# Shaping a minibinder against a viper phospholipase A2

A leucine on one of the target's helices stands out at this site, with the starting binder's sheet and helix meeting around it. The target is acidic phospholipase A2 VP7 from Daboia palaestinae, and the binder is a 68-residue miniprotein. All structures and outcomes here are computed, not measured: each change in binding reflects how a predictive model rates the variant's interface.

Target sequence: HLTQFGDMINKKTGTFGLLSYVYYGCYCGLGGKGKPQDATDRCCFVHDCCYGTVNGCDPKLSTYSYSFQNGDIVCGDDDPCLRAVCECDRVAAICFGENMNTYDTKYMLHSLFDCMEESEKC

Starting binder: EERRIIGINRFTENGTDILEFIFKDGDDESVLIIEKVGNDVTYYYQTDDGLREISEEEADEILADFLQ

The predicted pose of the binder on its target:
């Protein structure tokens, strides 16, 4: 569920997760197009690709099982779809944390004109 | 449930980038507003009682509440 993803983001970045990444760059928030603008936007590109591989549940609305152990995110589902969604969110949250040093508010509410390059393929 | 997001608007007005989340809670409507001018981001919450500026933390909590 998106609120679970928000929790992971909060833990990994120390930010108020959903709003910091709800409309960032070309790929964070919406299904996107164009070239990822920075490292954080590339995290979102990969996350969008990851959600595209999920079948059998709704990656935004399905509730999965997860926990925090020693600062790690641990996905706990037996259902393959729920586990896959949890892993997509886990990888993205880790990626956001690793790239906080280059996060820039200039990419919040980013202009769609800067997303008109040929879309990168998953 | 009666609590939900009923609309999302993204637009630019007079050099200000605006994102609005329109919420419904029973018969009540409210709007979370994110405004960006350059690198400066401000958050507002509109209810029947009027418009007030809020913190990023409160804006995030409001959005999370309506996603459940």
């Amino acid at each position: 569920h998106l609120t679970q993803f928000g929790d992971m983001i909060n833990k990994k970045t120390g930010t108020f997760g959903l709003l910091s990444y709800v409309y960032y760059g070309c790929y964070c928030g919406l299904g996107g197009k164009g070239k990822p603008q920075d490292a954080t936007d590339r995290c979102c590109f990969v996350h969008d690709c990851c959600y595209g591989t999920v079948n059998g549940c709704d990656p935004k609305l399905s509730t999965y099982s997860y926990s925090f152990q020693n600062g790690d995110i641990v996905c706990g589902d037996d259902d393959p779809c729920l586990r896959a969604v949890c892993e997509c969110d886990r990888v993205a949250a880790i990626c956001f944390g690793e790239n906080m040093n280059t996060y820039d508010t200039k990419y919040m509410l980013h202009s769609l004109f800067d997303c008109m390059e040929e879309s990168e393929k998953c | 449930e009666e609590r939900r997001i009923i609309g999302i608007n993204r637009f630019t007005e007079n050099g200000t980038d605006i994102l609005e989340f329109i919420f419904k809670d029973g018969d009540d409507e409210s709007v979370l507003i994110i405004e960006k001018v350059g690198n400066d981001v401000t958050y507002y919450y509109q209810t029947d009682d009027g418009l007030r500026e809020i913190s990023e933390e409160e804006a995030d909590e409001i959005l999370a509440d309506f996603l459940q």

That leucine is target Leu19, which lies near target Phe16, Leu18 and Ser20. A second patch, target Thr105 to His110, mainly faces the binder's strands. Every substitution is in the binder, and each variant is made from and compared with the reference, the best design so far.

## The binder's helix

The combination p.Ile8Phe, p.Glu56Arg and p.Asp60Phe scores below the starting design. Originally, binder Glu56 hydrogen-bonds to target Ser20 and Asp60 to the backbone of target Leu18 and Leu19, while Ile8 has no steady contact. The variant cannot be placed reliably. Phenylalanine cannot replace aspartate's hydrogen bonds, a plausible cost, but the three effects are inseparable here.

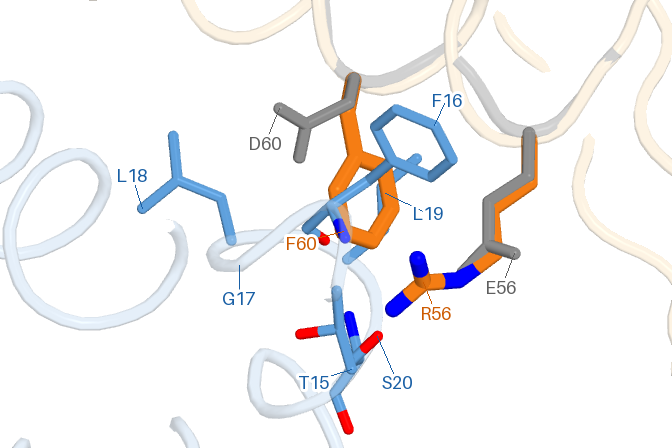
Substitutions p.Asp60Phe and p.Glu56Arg, overlaid on the earlier pose near target Phe16 to Ser20, with old side chains gray, new ones orange and target residues blue. Only one of the repeated predictions is pictured each time, with dashes for its possible hydrogen bonds; the description keeps to bonds found in a majority of the models.

Alone, p.Glu56Gln scores far above the starting design and becomes the reference. Binder Gln56 still lies against target Phe16, but hydrogen-bonds to the backbone of target Thr15 instead of to Ser20. Binder Phe21 also reaches target Leu19, and binder Asp60 bonds to the target's Gly17 backbone. A neutral amide can donate as well as accept hydrogen bonds, which may suit this loop better than a carboxylate.

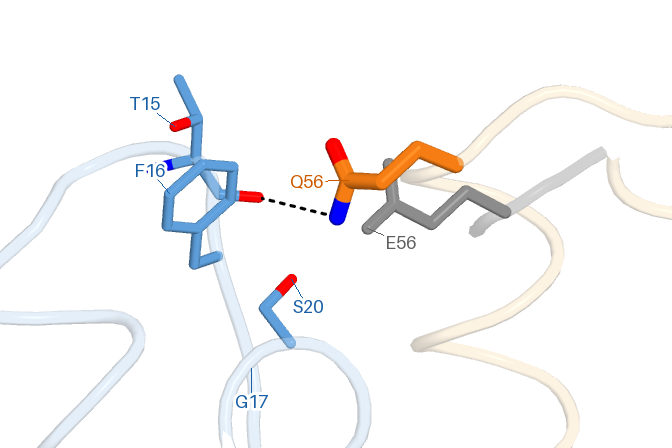
Substitution p.Glu56Gln beside target Thr15, Phe16 and Ser20.

The calculation strongly disfavors p.Asp60Met. Binder Asp60 engages the backbone of target Gly17, Leu18 and Leu19; with methionine, the model finds no convincing arrangement. Backbone NH groups need partners when covered, so this position probably calls for a short hydrogen-bond acceptor.

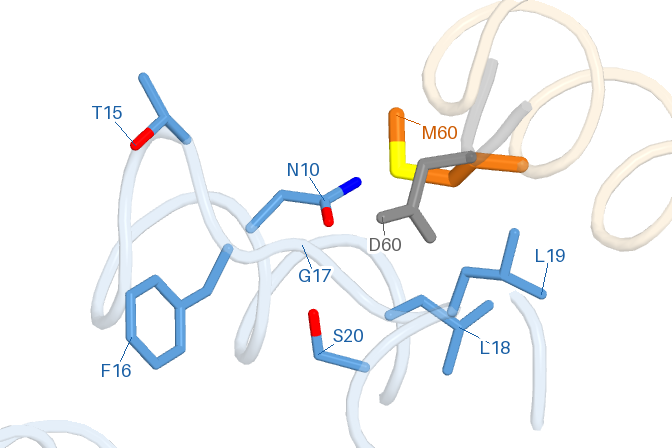
Substitution p.Asp60Met near target Gly17, Leu18 and Leu19.

One helical turn along, p.Ala64Met is computed to be favorable and is carried forward. Binder Ala64 makes no lasting contact, whereas methionine reaches target Thr3, Gly6 and Leu18. Its flexible, nonpolar chain likely fills the space over the glycine, outweighing the loss of binder Asp60's bond to target Gly17.

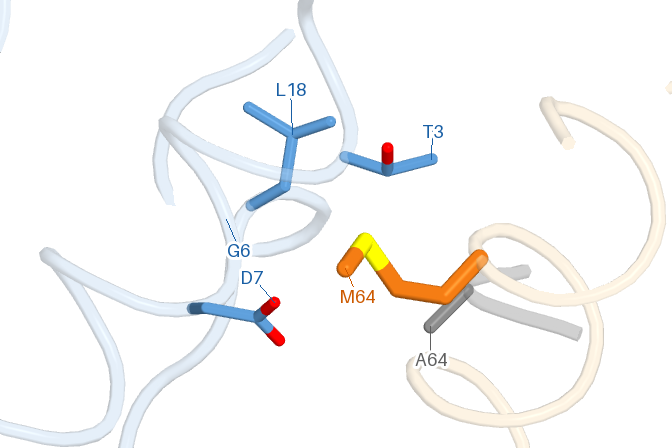
Substitution p.Ala64Met with target Thr3, Gly6 and Leu18.

## The sheet and its edge loop

With p.Asn39Asp, the score is essentially unchanged, and the reference stays. Binder residue 39 keeps its backbone hydrogen bond to target Thr105 and its contact with target Lys106. The new negative charge sits near target Asp104 without evident net cost, perhaps because the bond here needs only the main chain.

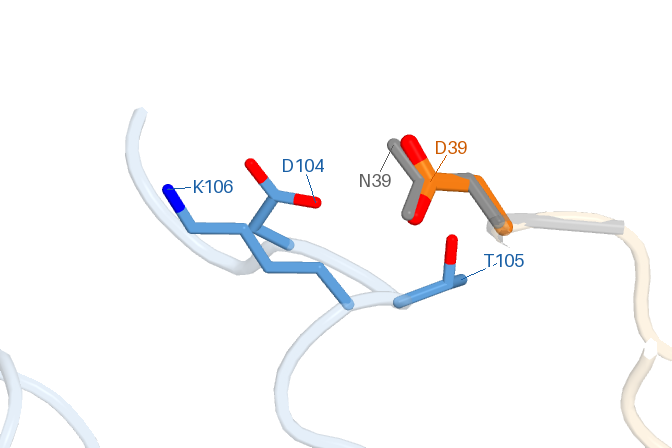
Substitution p.Asn39Asp beside target Asp104, Thr105 and Lys106.

Together, p.Phe21Gln, p.Ile34Leu and p.Gln68Asn score below the reference. Binder residue 21 trades packing on target Leu19 for a hydrogen bond to target Tyr23, and binder residue 34 shifts from target Leu19 to Leu109. Binder residue 68 only grazes target Thr3 either way. Reduced nonpolar cover for target Leu19 could explain the drop, although binder Leu32 now reaches it.

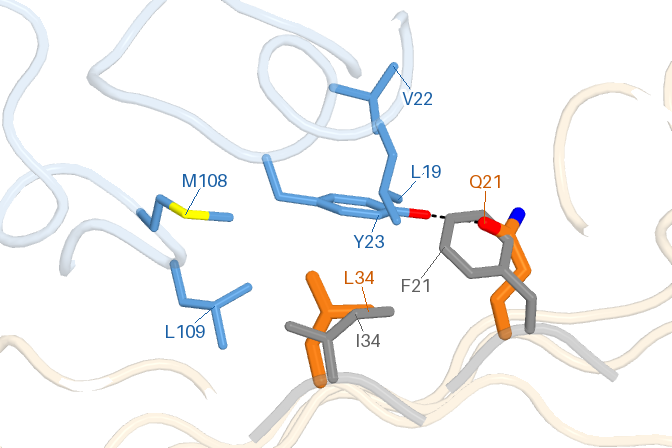
Substitutions p.Ile34Leu and p.Phe21Gln near target Leu19, Tyr23 and Leu109.

A variant carrying p.Ile18Leu, p.Asn39Glu and p.Val41Ala falls far below the reference. Its binding mode is uncertain, so only the old contacts offer clues. Binder Ile18 brushes target Leu109, Asn39 holds the target's Thr105 and Lys106, and Val41 rests on its Thr105 and Met108. Alanine might leave a gap, and glutamate might repel target Asp104; neither is tested alone.

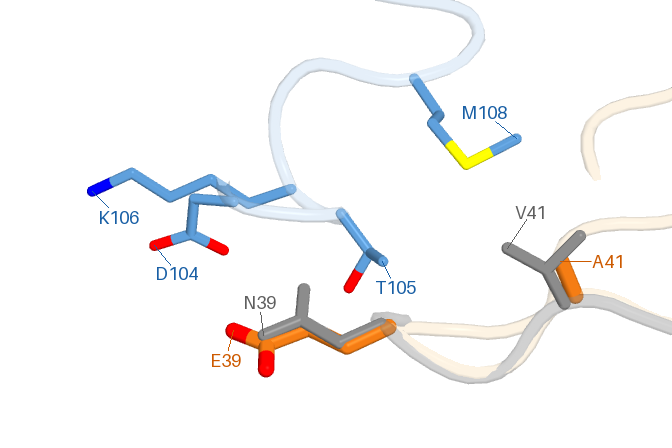
Substitutions p.Asn39Glu and p.Val41Ala near target Asp104, Thr105 and Met108.

The set p.Lys36Glu, p.Asn39Gln and p.Met64Tyr is computed to be highly unfavorable. Again, no dependable complex emerges. Binder Lys36 normally hydrogen-bonds to the backbone of target Lys106 and Met108, and glutamate cannot donate to backbone carbonyls. Tyrosine may also be too bulky over target Gly6, and the contribution of binder Gln39 is unknown.

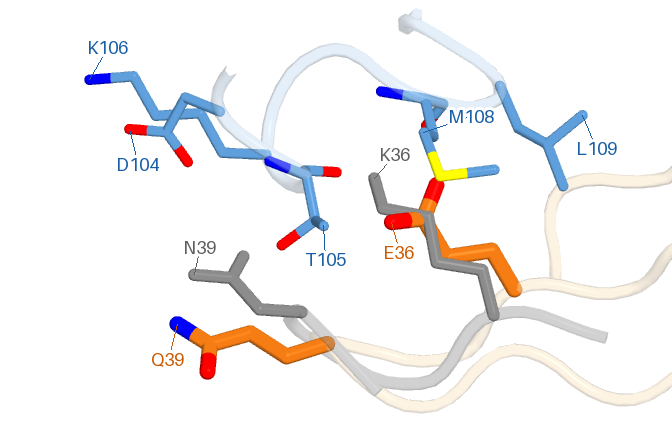
Substitutions p.Lys36Glu and p.Asn39Gln beside target Asp104 to Leu109.

## Where helix and sheet meet the target's leucines

Combining p.Asp60Asn, p.Leu63Phe and p.Gln68Asn gives a variant that scores above the reference, and all three are kept. Binder Asn60 preserves the bonds to the backbone of target Leu18 and Leu19 and adds one to target Asn10. Binder Phe63 covers target Leu18, Leu19 and Val22, where leucine reached only Leu19. Binder Asn68 just skims target His1. The added bond and broader packing are both plausible contributors, but neither can be credited separately.

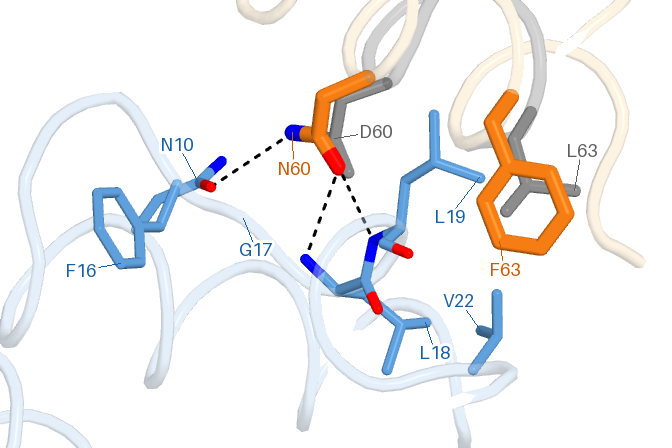
Substitutions p.Asp60Asn and p.Leu63Phe with target Asn10, Leu18, Leu19 and Val22.

On this new reference, p.Lys36Ala is disfavored by the calculation. Alanine gives up the bonds to the backbone of target Lys106 and Met108 and scarcely reaches target Met108 and Leu109. Lysine seems to do two jobs: its amine serves the carbonyls while its hydrocarbon stem lies against nonpolar side chains.

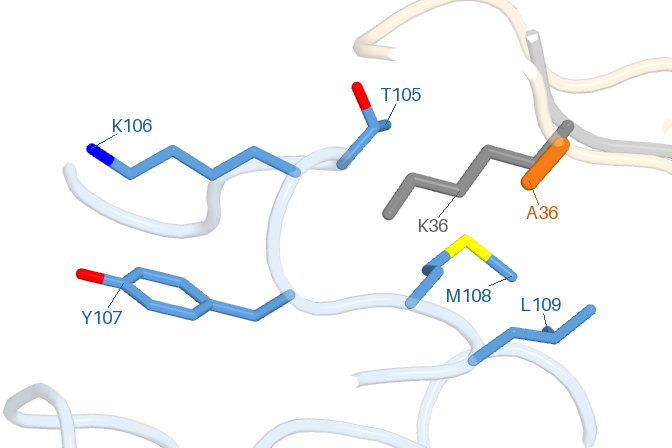
Substitution p.Lys36Ala facing target Thr105 to Leu109.

## Across the binder's strands

Substitution p.Gln46Asp scores level with the reference and is not kept. Neither side chain makes steady contact with the target, which probably explains why the added charge matters little.

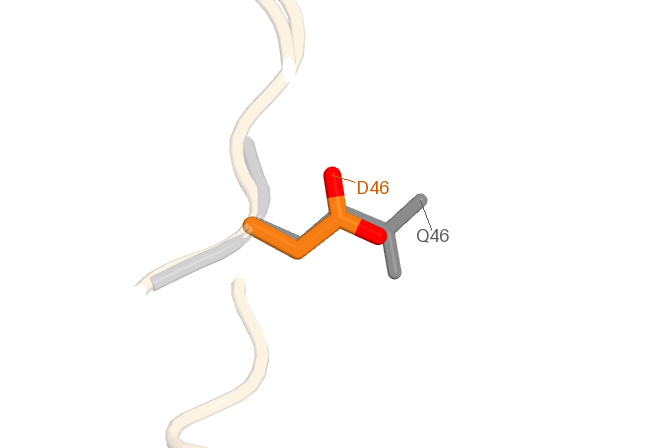
Substitution p.Gln46Asp, with no target residue close enough to draw.

Tried alone, p.Ile8Phe makes no appreciable difference to the score and is set aside. Binder Ile8 grazes target Tyr23, while phenylalanine reaches target Leu30; meanwhile, binder Arg10 loses its bond to the target's His110 backbone. Gains and losses may cancel. This points toward positions 56 and 60 as the trouble in the first variant, although the background differs.

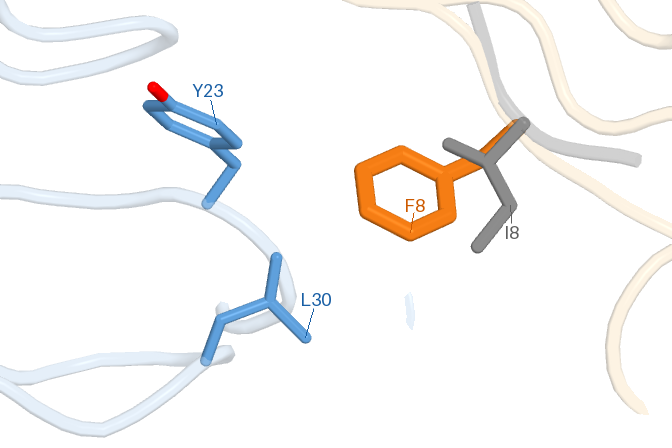
Substitution p.Ile8Phe near target Tyr23 and Leu30.

For p.Ile8Tyr, the calculation shows no preference, so the reference holds. Tyrosine also meets target Leu30, and binder Arg10 again lets go of target His110. An extra contact at the periphery need not improve the interface as a whole.

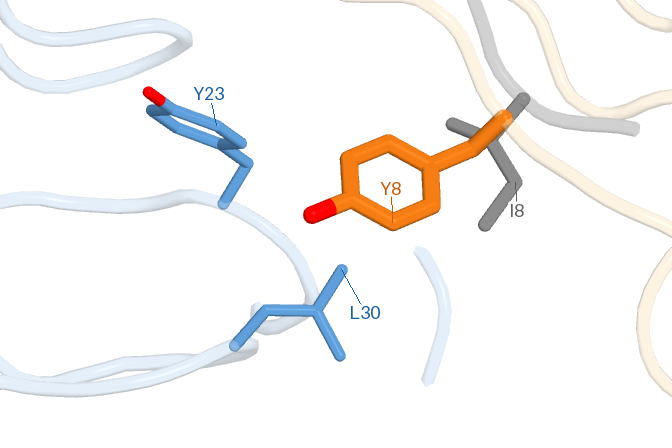
Substitution p.Ile8Tyr near target Tyr23 and Leu30.

The p.Ile34Tyr variant scores far below the reference. Binder Ile34 only brushes target Met108 and Leu109, whereas tyrosine presses against both, so the contacts alone do not explain the drop. Crowding by the large ring is one possibility.

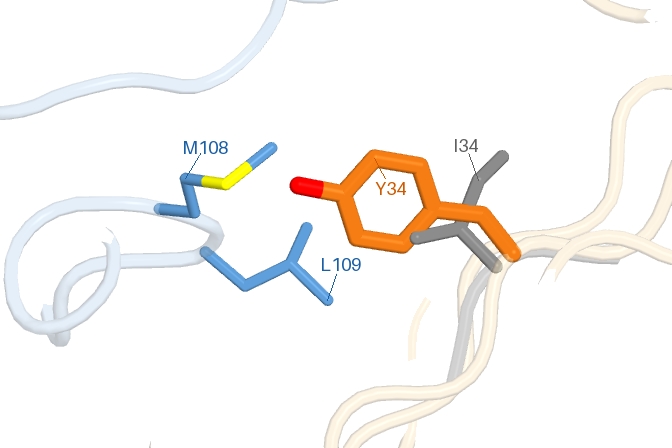
Substitution p.Ile34Tyr against target Met108 and Leu109.

Introduced together, p.Arg10Tyr, p.Ile18Leu and p.Asn68Tyr are computed to be unfavorable. Binder Arg10 lies on target Tyr23 and Leu109 and bonds to the backbone of target Leu109 and His110; tyrosine retains only faint contact. Binder residue 18 stays marginal, and Tyr68 gains target Thr3. The missing arginine is the likeliest cause, though it is not isolated.

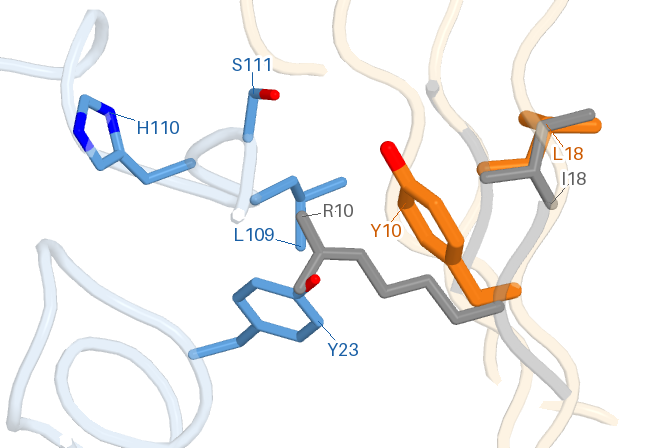
Substitutions p.Arg10Tyr and p.Ile18Leu near target Tyr23, Leu109 and His110.

By itself, p.Ile18Leu scores about the same as the reference, which is retained. Both isomers hardly touch target Leu109. The losses in the two combinations containing this substitution therefore probably come from its companions.

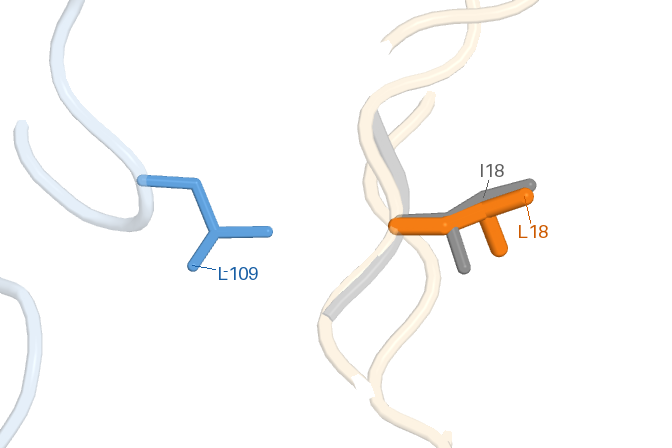
Substitution p.Ile18Leu beside target Leu109.

Replacing binder Val41 through p.Val41Gln is strongly disfavored. Glutamine still contacts target Thr105 and Met108, but binder Tyr43 loses its contact with target Leu19. A longer, polar side chain may fit poorly here and disturb the sheet's seating. With the earlier alanine combination, this suggests that valine's size and nonpolar character both matter.

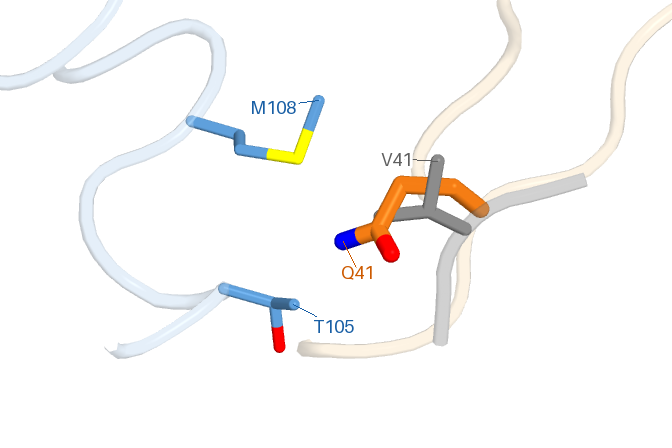
Substitution p.Val41Gln with target Thr105 and Met108.

The trio p.Ile34Leu, p.Val37Tyr and p.Asn39Gly leaves the score about where it was and is not adopted. Binder Leu34 reaches target Leu19, and binder residue 37 remains out of steady contact. Binder Gly39 loses target Lys106 but keeps the backbone bond to target Thr105, consistent with the asparagine side chain being dispensable.

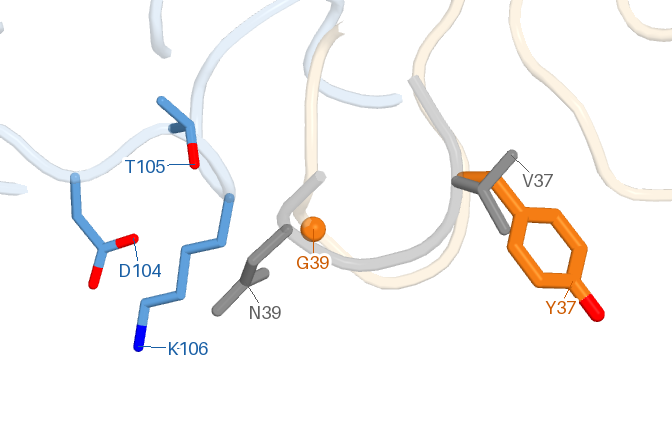
Substitutions p.Asn39Gly and p.Val37Tyr, with target Asp104, Thr105 and Lys106.

With p.Ile18Val, p.Lys36Phe and p.Phe63Ile, the score drops far below the reference. The model cannot settle on a placement. Binder residue 18 had little contact to lose, but the variant removes both the amine that bonds to target Lys106 and Met108 and the ring covering target Leu18, Leu19 and Val22. Either loss could contribute.

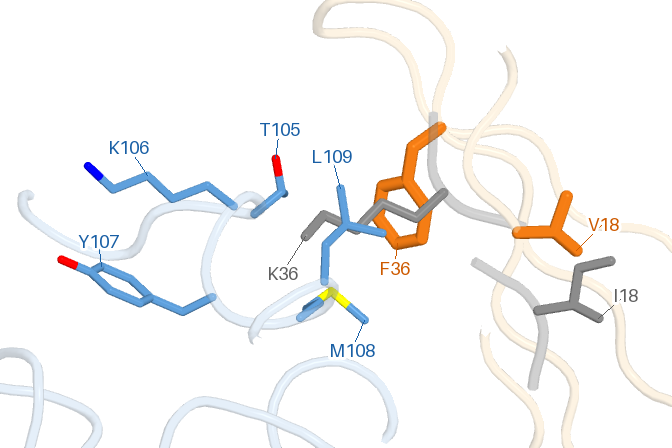
Substitutions p.Lys36Phe and p.Ile18Val near target Thr105 to Leu109.

## The interface as a whole

The best design carries p.Glu56Gln, p.Asp60Asn, p.Leu63Phe, p.Ala64Met and p.Gln68Asn. It scores far above the start, and its interface is predicted with confidence.

Final binder: EERRIIGINRFTENGTDILEFIFKDGDDESVLIIEKVGNDVTYYYQTDDGLREISQEEANEIFMDFLN

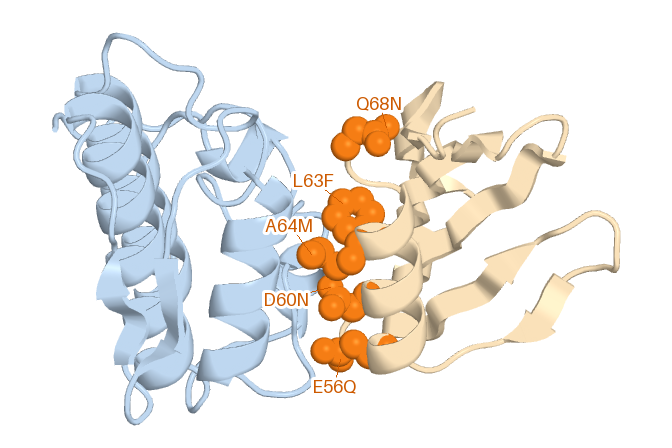
The final complex, with the target pale blue, the binder pale orange and side chains that differ from the start as orange spheres.

Around target Leu18, Leu19 and Val22, the predictions favor nonpolar cover. Binder Phe21, Leu32, Tyr43 and Phe63 surround target Leu19, and Met64 extends the packing over target Gly6. Beside this patch they favor polar side chains: glutamine at binder position 56, which bonds to target Ser20 in the final model, and a short acceptor such as asparagine at 60 for the target's backbone.

Along target Thr105 to His110, the predictions favor long, positively charged hydrogen-bond donors, namely binder Lys36 and, less certainly, Arg10, with compact, nonpolar Val41 against target Met108. Binder positions 8, 18, 39 and 46 tolerate the single substitutions tried. The calculation argues against a hydrophobic side chain at binder position 60, truncation at 36, a bulky ring at 34 and a long polar side chain at 41.